The surface this binder covers is made mostly of loops. One is rich in cysteine and glycine, another carries a phenylalanine, and beside them lie an acidic stretch of helix and an arginine on a strand. It belongs to CDP-6-deoxy-L-threo-D-glycero-4-hexulose-3-dehydrase reductase from Hyphomicrobiales, and the sequence here may be just one domain of that protein.

The target: MTMTDESMSRETMDAPAMATVRFEPDGVEVVMEPDETILEAGLRAGIAIPCSCCEGMCGTCRMQKLSGEVDMQQNGALFDDEVEAGEILACCSRPLGAVVVRLP

The starting design, a 73-residue minibinder: SNESKEELIRLFFELIKLIKEFERNPSEEDREILEELKRDAKIIRGWLEEEDIDIEEAKEFAKRLIRIIKRLR

The predicted pose of the binder on its target:
Amino acid sequence: MTMTDESMSRETMDAPAMATVRFEPDGVEVVMEPDETILEAGLRAGIAIPCSCCEGMCGTCRMQKLSGEVDMQQNGALFDDEVEAGEILACCSRPLGAVVVRLP
Amino acid sequence: SNESKEELIRLFFELIKLIKEFERNPSEEDREILEELKRDAKIIRGWLEEEDIDIEEAKEFAKRLIRIIKRLR
Repeated sequence: MTMTDESMSRETMDAPAMATVRFEPDGVEVVMEPDETILEAGLRAGIAIPCSCCEGMCGTCRMQKLSGEVDMQQNGALFDDEVEAGEILACCSRPLGAVVVRLP
Repeated sequence: SNESKEELIRLFFELIKLIKEFERNPSEEDREILEELKRDAKIIRGWLEEEDIDIEEAKEFAKRLIRIIKRLR
């Protein structure tokens, strides 16, 4: 019947699994925050990535994925053959694990 | 100028969606023109990545491509 401990730990970080992106050729690696896109992670790390629409409509954030898998919610700026060749849109791609991309 | 670039982005987006819809069920007779449309769409996309383009000319080009693909449907 004791309710004496009302100040518990505040370490309630609900970080997702360790998804990462590494930007080549510089080798900068970033641990992804929840729901963060590769564009947002790059900006947080000080990497300039072009982005006119930032919604996957224009393709200005195009870059090459060298390894890993992403969840890409594009609105159509890349054709299927380009996606098959490893192109992604940084503004709407989220790593599913460890991902390596080449800066444009 | 910002309004013109926004319109070009919208036209490009419409063009790409139409090409992708057509690409899913192409007739053999339309395959060659579909590849030309894709090539031209990539040219417009390249222009969006540059700062010194003739936006009005690009918009007219995109509109013409949209008209072409709508007739193929």

The binder meets this surface with two helices. The first lies against the target's Met57, Cys58 and the loop from Asn75 to Phe79. The second also reaches Phe79, along with the target's Asp81, Glu82, Gly59, Thr60 and Arg62. All structures here are models, and every verdict on whether a mutation strengthens, weakens or maintains binding comes from computation, not experiment. Each variant is compared with the reference, the best design so far.

What happens if the binder's alanine 41, in the second helix, is changed to tyrosine? The mutation is expected to hurt binding. The alanine only grazes the target's Phe79, and with tyrosine there is no reliable model of the complex. A light contact need not mean spare room, and the large ring probably crowds the target's loop.

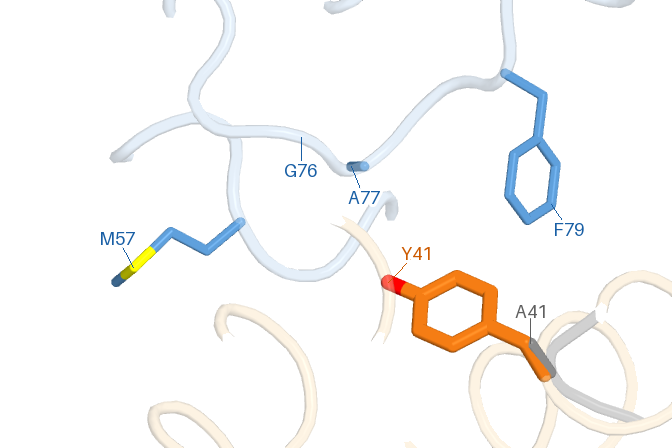
Alanine 41 to tyrosine beside Met57, Gly76, Ala77 and Phe79, with the old side chain gray, the new one orange and the target's residues blue. These views use one predicted model apiece and draw its polar contacts as dashes; the text follows the consensus of the predictions, so the two can differ.

How does phenylalanine 13 to tryptophan fare in the first helix? The predicted effect is neutral. Tryptophan rests against the target's Met57 and Asn75, as phenylalanine does, and adds a hydrogen bond to the Asn75 backbone. Such a bond may do little more than replace one made to water, and the reference keeps phenylalanine.

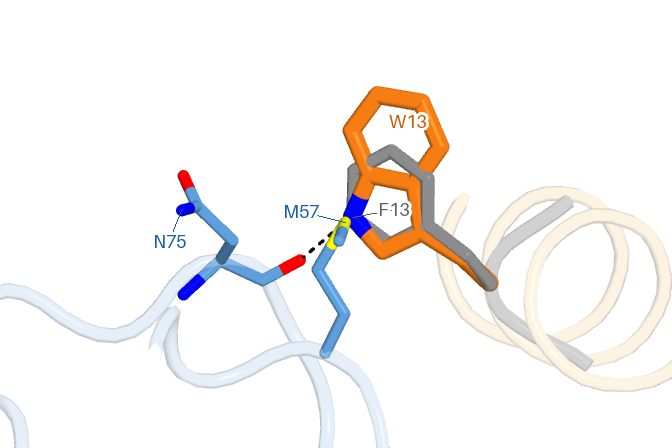
Phenylalanine 13 to tryptophan, with the target's Met57 and Asn75.

What about lysine 38 to leucine, in the second helix? This is expected to hurt a great deal. The binder's lysine does two jobs, lying against the target's Phe79 and forming a salt bridge with Asp81. Leucine offers a greasy surface but has neither the charge nor the reach, and the variant cannot be placed on the target with any certainty.

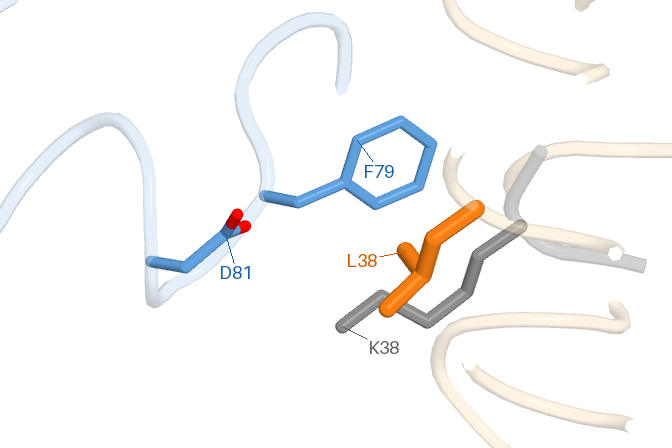
Lysine 38 to leucine, with the target's Phe79 and Asp81.

Suppose the mutation is lysine 38 to asparagine instead? The predicted effect is strongly negative, again without a trustworthy model of the complex. Asparagine is polar, but it is short and uncharged, so it is a poor substitute both against Phe79 and beside Asp81. Polarity alone does not appear to be enough.

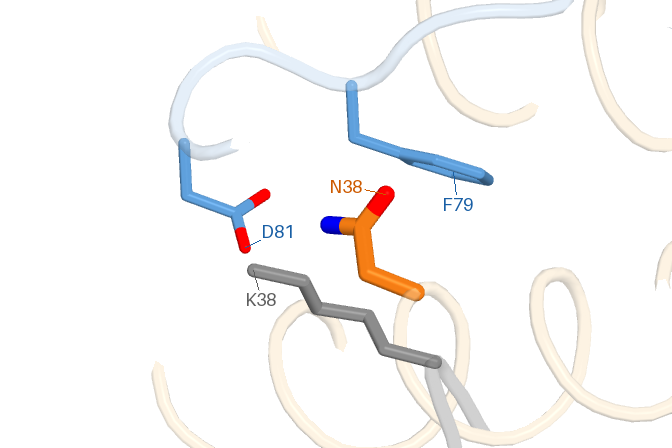
Lysine 38 to asparagine, with the target's Phe79 and Asp81.

One turn along the helix, what does lysine 42 to tyrosine do? It is expected to hurt. This binder lysine touches the target's Phe79 and Glu82 and pairs with Asp81, while the tyrosine variant has no dependable bound structure. A stiff, neutral ring plausibly suits this acidic edge less well than a flexible, positive chain.

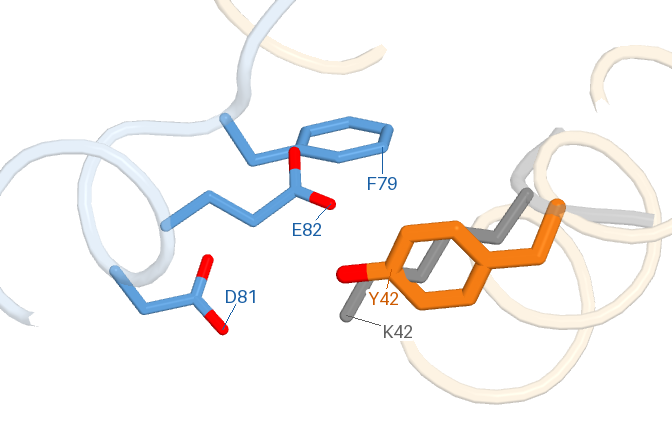
Lysine 42 to tyrosine, with the target's Phe79, Asp81 and Glu82.

Back in the first helix, what comes of phenylalanine 12 to tyrosine? Predicted binding is essentially unchanged. The phenylalanine sits against the target's Met57, Cys58 and Ala77. Tyrosine loses Met57 but gains a hydrogen bond to the Ala77 backbone, and the binder's Ala41 settles against Phe79. The gains and the loss seem to cancel, so the mutation is not kept.

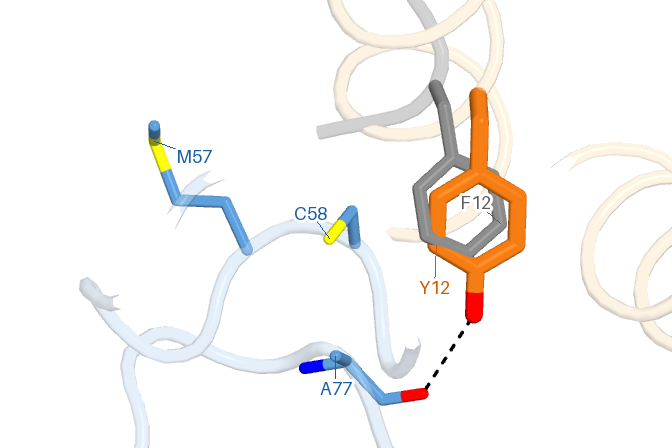
Phenylalanine 12 to tyrosine, with the target's Met57, Cys58 and Ala77.

Where does lysine 38 to methionine leave the design? The predicted effect is negative, though less severe than with leucine or asparagine. Once more, no convincing complex emerges. Methionine is long and unbranched, so it may imitate the part of lysine that lies on the target's Phe79, but it cannot supply a positive charge near Asp81.

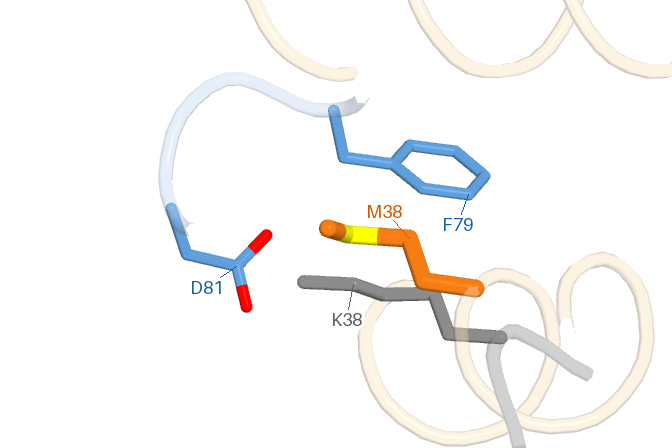
Lysine 38 to methionine, with the target's Phe79 and Asp81.

And lysine 42 to arginine? This is expected neither to help nor to hurt. Arginine stays against the target's Phe79 and Glu82 but drops the salt bridge to Asp81, while the binder's Ala41 comes into contact with Phe79. That particular bridge thus looks dispensable, and tyrosine's trouble more likely lies in its shape or its lack of charge. The reference is still the starting design.

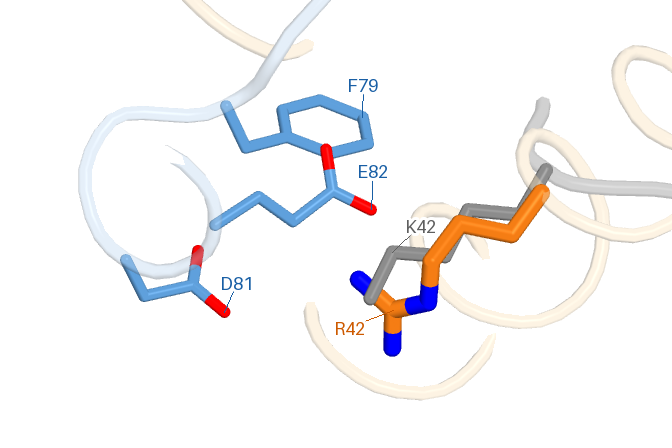
Lysine 42 to arginine, with the target's Phe79, Asp81 and Glu82.

Farther along the second helix, what is the effect of glutamate 49 to valine? The mutation is expected to help, and this variant becomes the reference. Glutamate touches the target's Thr60 and forms a salt bridge with Arg62. Valine keeps the Thr60 contact and gives up the bridge, and elsewhere the binder's Ile16 now reaches Ala77. An exposed salt bridge often earns little, because both partners are well solvated when apart, and a compact side chain may let the helices seat better.

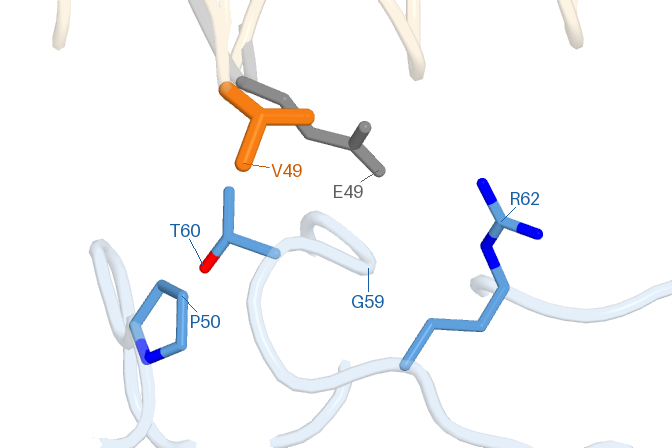
Glutamate 49 to valine, with the target's Pro50, Gly59, Thr60 and Arg62.

With Val49 in place, what does isoleucine 9 to valine do in the first helix? The predicted effect is negligible. Both side chains touch the target's Cys58, so the extra carbon of isoleucine apparently contributes little. The reference retains Ile9.

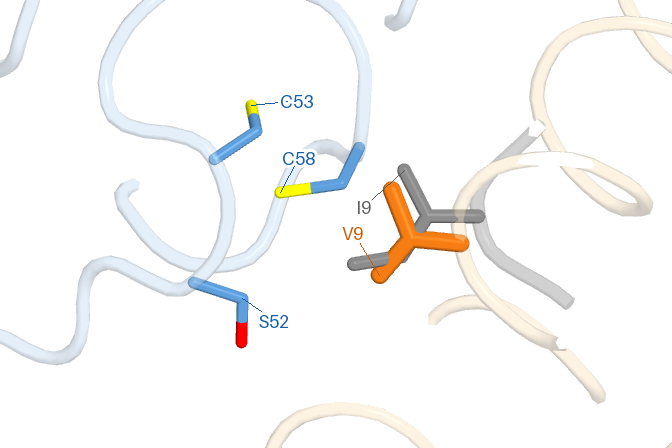
Isoleucine 9 to valine, with the target's Ser52, Cys53 and Cys58.

How does lysine 42 to arginine behave in this new reference? Binding is expected to stay about the same. Arginine still lies on the target's Phe79, but the salt bridge moves from Asp81 to Glu82, and the binder's Phe12 loses touch with Met57. Either long, positive residue seems acceptable beside these acids, and lysine stays.

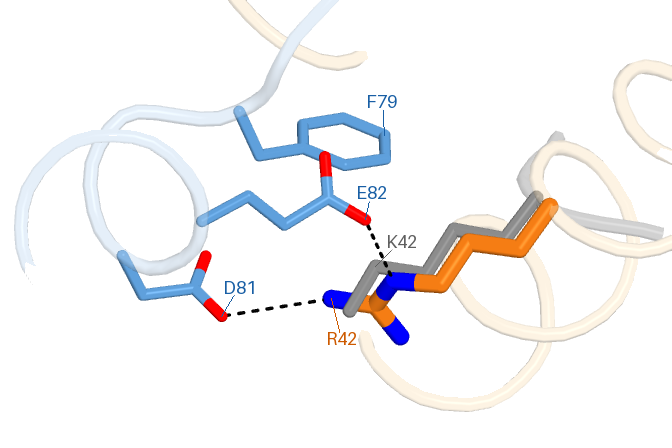
Lysine 42 to arginine in the Val49 design, with the target's Phe79, Asp81 and Glu82.

What follows from arginine 45 to histidine, in the second helix? The predicted effect is negative and large. The binder's arginine lies against the target's Gly59 and Arg62, donates a hydrogen bond to the Ala77 backbone and forms a salt bridge with Glu82. With histidine, the modelling finds no credible arrangement of the two proteins. Histidine is shorter and mostly neutral, so it probably cannot tie these parts of the site together. Arginine's links appear to outweigh any repulsion from the like charge of Arg62.

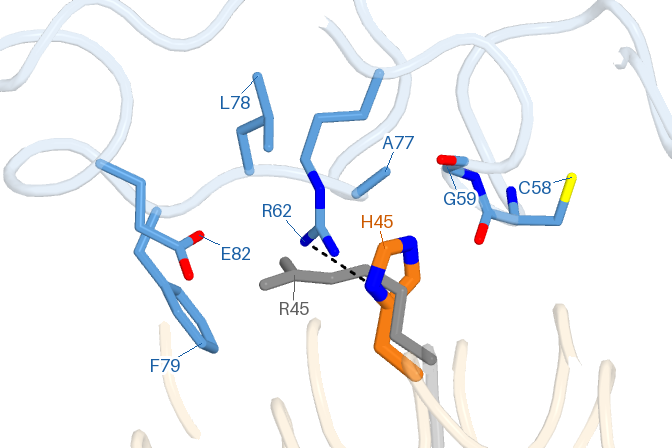
Arginine 45 to histidine, with the target's Cys58, Gly59, Arg62, Ala77, Leu78, Phe79 and Glu82.

What if the mutation is valine 49 to threonine? No real change in binding is predicted. Threonine has nearly the shape of valine and meets the target's Thr60 just as valine does. Since a hydroxyl is tolerated, the earlier gain probably reflects compact shape or the removal of glutamate more than greasiness itself. Valine remains in the reference.

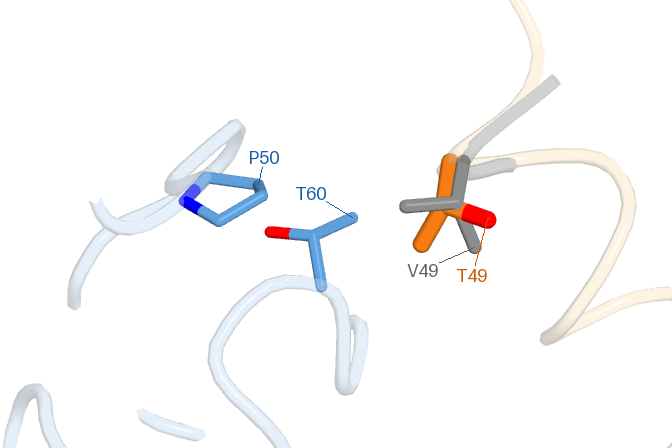
Valine 49 to threonine, with the target's Pro50 and Thr60.

What does the first helix make of phenylalanine 13 to isoleucine? The predicted effect is positive, and the mutation is carried forward. Isoleucine keeps the contact with the target's Met57 and trades Asn75 for Cys58. The neighbors shift too: the binder's Leu48 gains Thr60, while its Ile9 leaves Cys58 and its Phe12 leaves Met57 and Ala77. Given that tryptophan brings no predicted gain, a smaller aliphatic residue may simply fit this loop better than a ring, though the benefit cannot be assigned to any single contact.

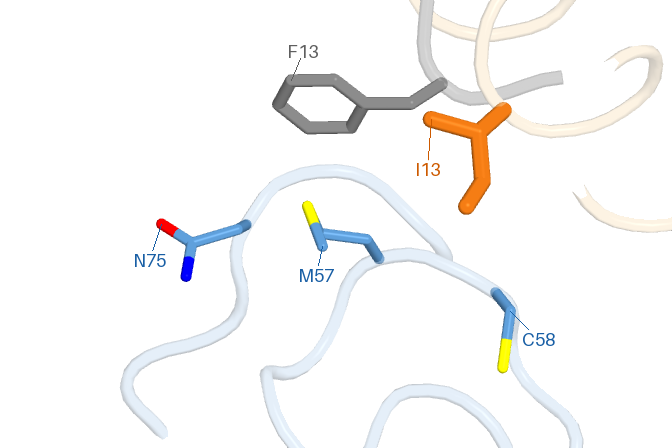
Phenylalanine 13 to isoleucine, with the target's Met57, Cys58 and Asn75.

One turn away, how does isoleucine 16 to methionine turn out? It is expected to help, and Met16 joins Ile13 and Val49 in the reference. Both residues lie against the target's Ala77 and Phe79, so the contacts do not explain the difference. Methionine's flexible chain may adapt more closely to the loop, and sulfur often sits favorably against aromatic rings.

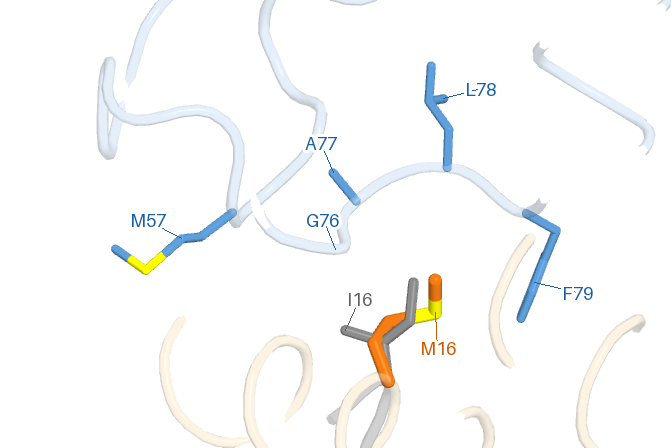
Isoleucine 16 to methionine, with the target's Met57, Gly76, Ala77, Leu78 and Phe79.

In this background, what does lysine 38 to leucine do? It is expected to hurt badly, and the bound arrangement again becomes uncertain. In the current reference, the binder's lysine touches the target's Phe79 without a salt bridge to Asp81, so a broken bridge cannot be the whole explanation. Its long, unbranched shape and its charge near an acidic patch may both matter even without direct pairing.

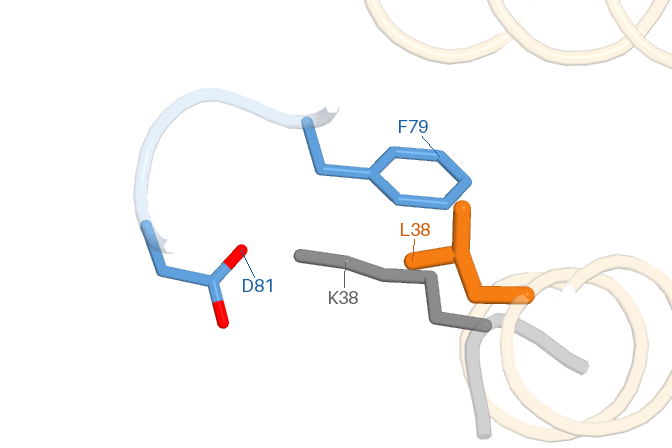
Lysine 38 to leucine in the design carrying Ile13, Met16 and Val49, with the target's Phe79 and Asp81.

The best design overall therefore carries glutamate 49 to valine, phenylalanine 13 to isoleucine and isoleucine 16 to methionine. It is predicted to bind far better than the starting design, and its interface is modelled with confidence.

Its sequence: SNESKEELIRLFIELMKLIKEFERNPSEEDREILEELKRDAKIIRGWLVEEDIDIEEAKEFAKRLIRIIKRLR

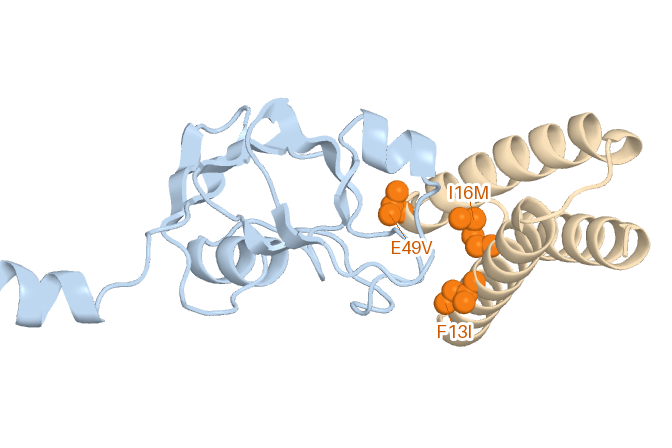
The whole final complex, with the target pale blue, the binder pale orange and the side chains that differ from the start as orange spheres.

So what does this target want from a binder? The predictions favor enclosing the target's Phe79 with the binder's Met16 and Ile19 and the long chains of Lys20, Lys38 and Lys42, with Lys20 also hydrogen bonding to the target's Leu78 backbone. Toward the acidic helix they favor long, positive side chains: lysine at binder position 38, lysine or arginine at 42, and arginine at 45, where it links the target's Ala77 backbone and Glu82.

Along the target's loop from Met57 to Thr60, the predictions favor mostly nonpolar packing, with isoleucine at binder position 13, an aromatic ring at 12, Leu48 alongside, and a compact residue such as valine or threonine at 49. Position 9 accepts isoleucine or valine. They argue against a bulky ring at 41, glutamate at 49, and neutral replacements at 38, 42 or 45, while the added backbone hydrogen bonds at 12 and 13 bring no expected advantage.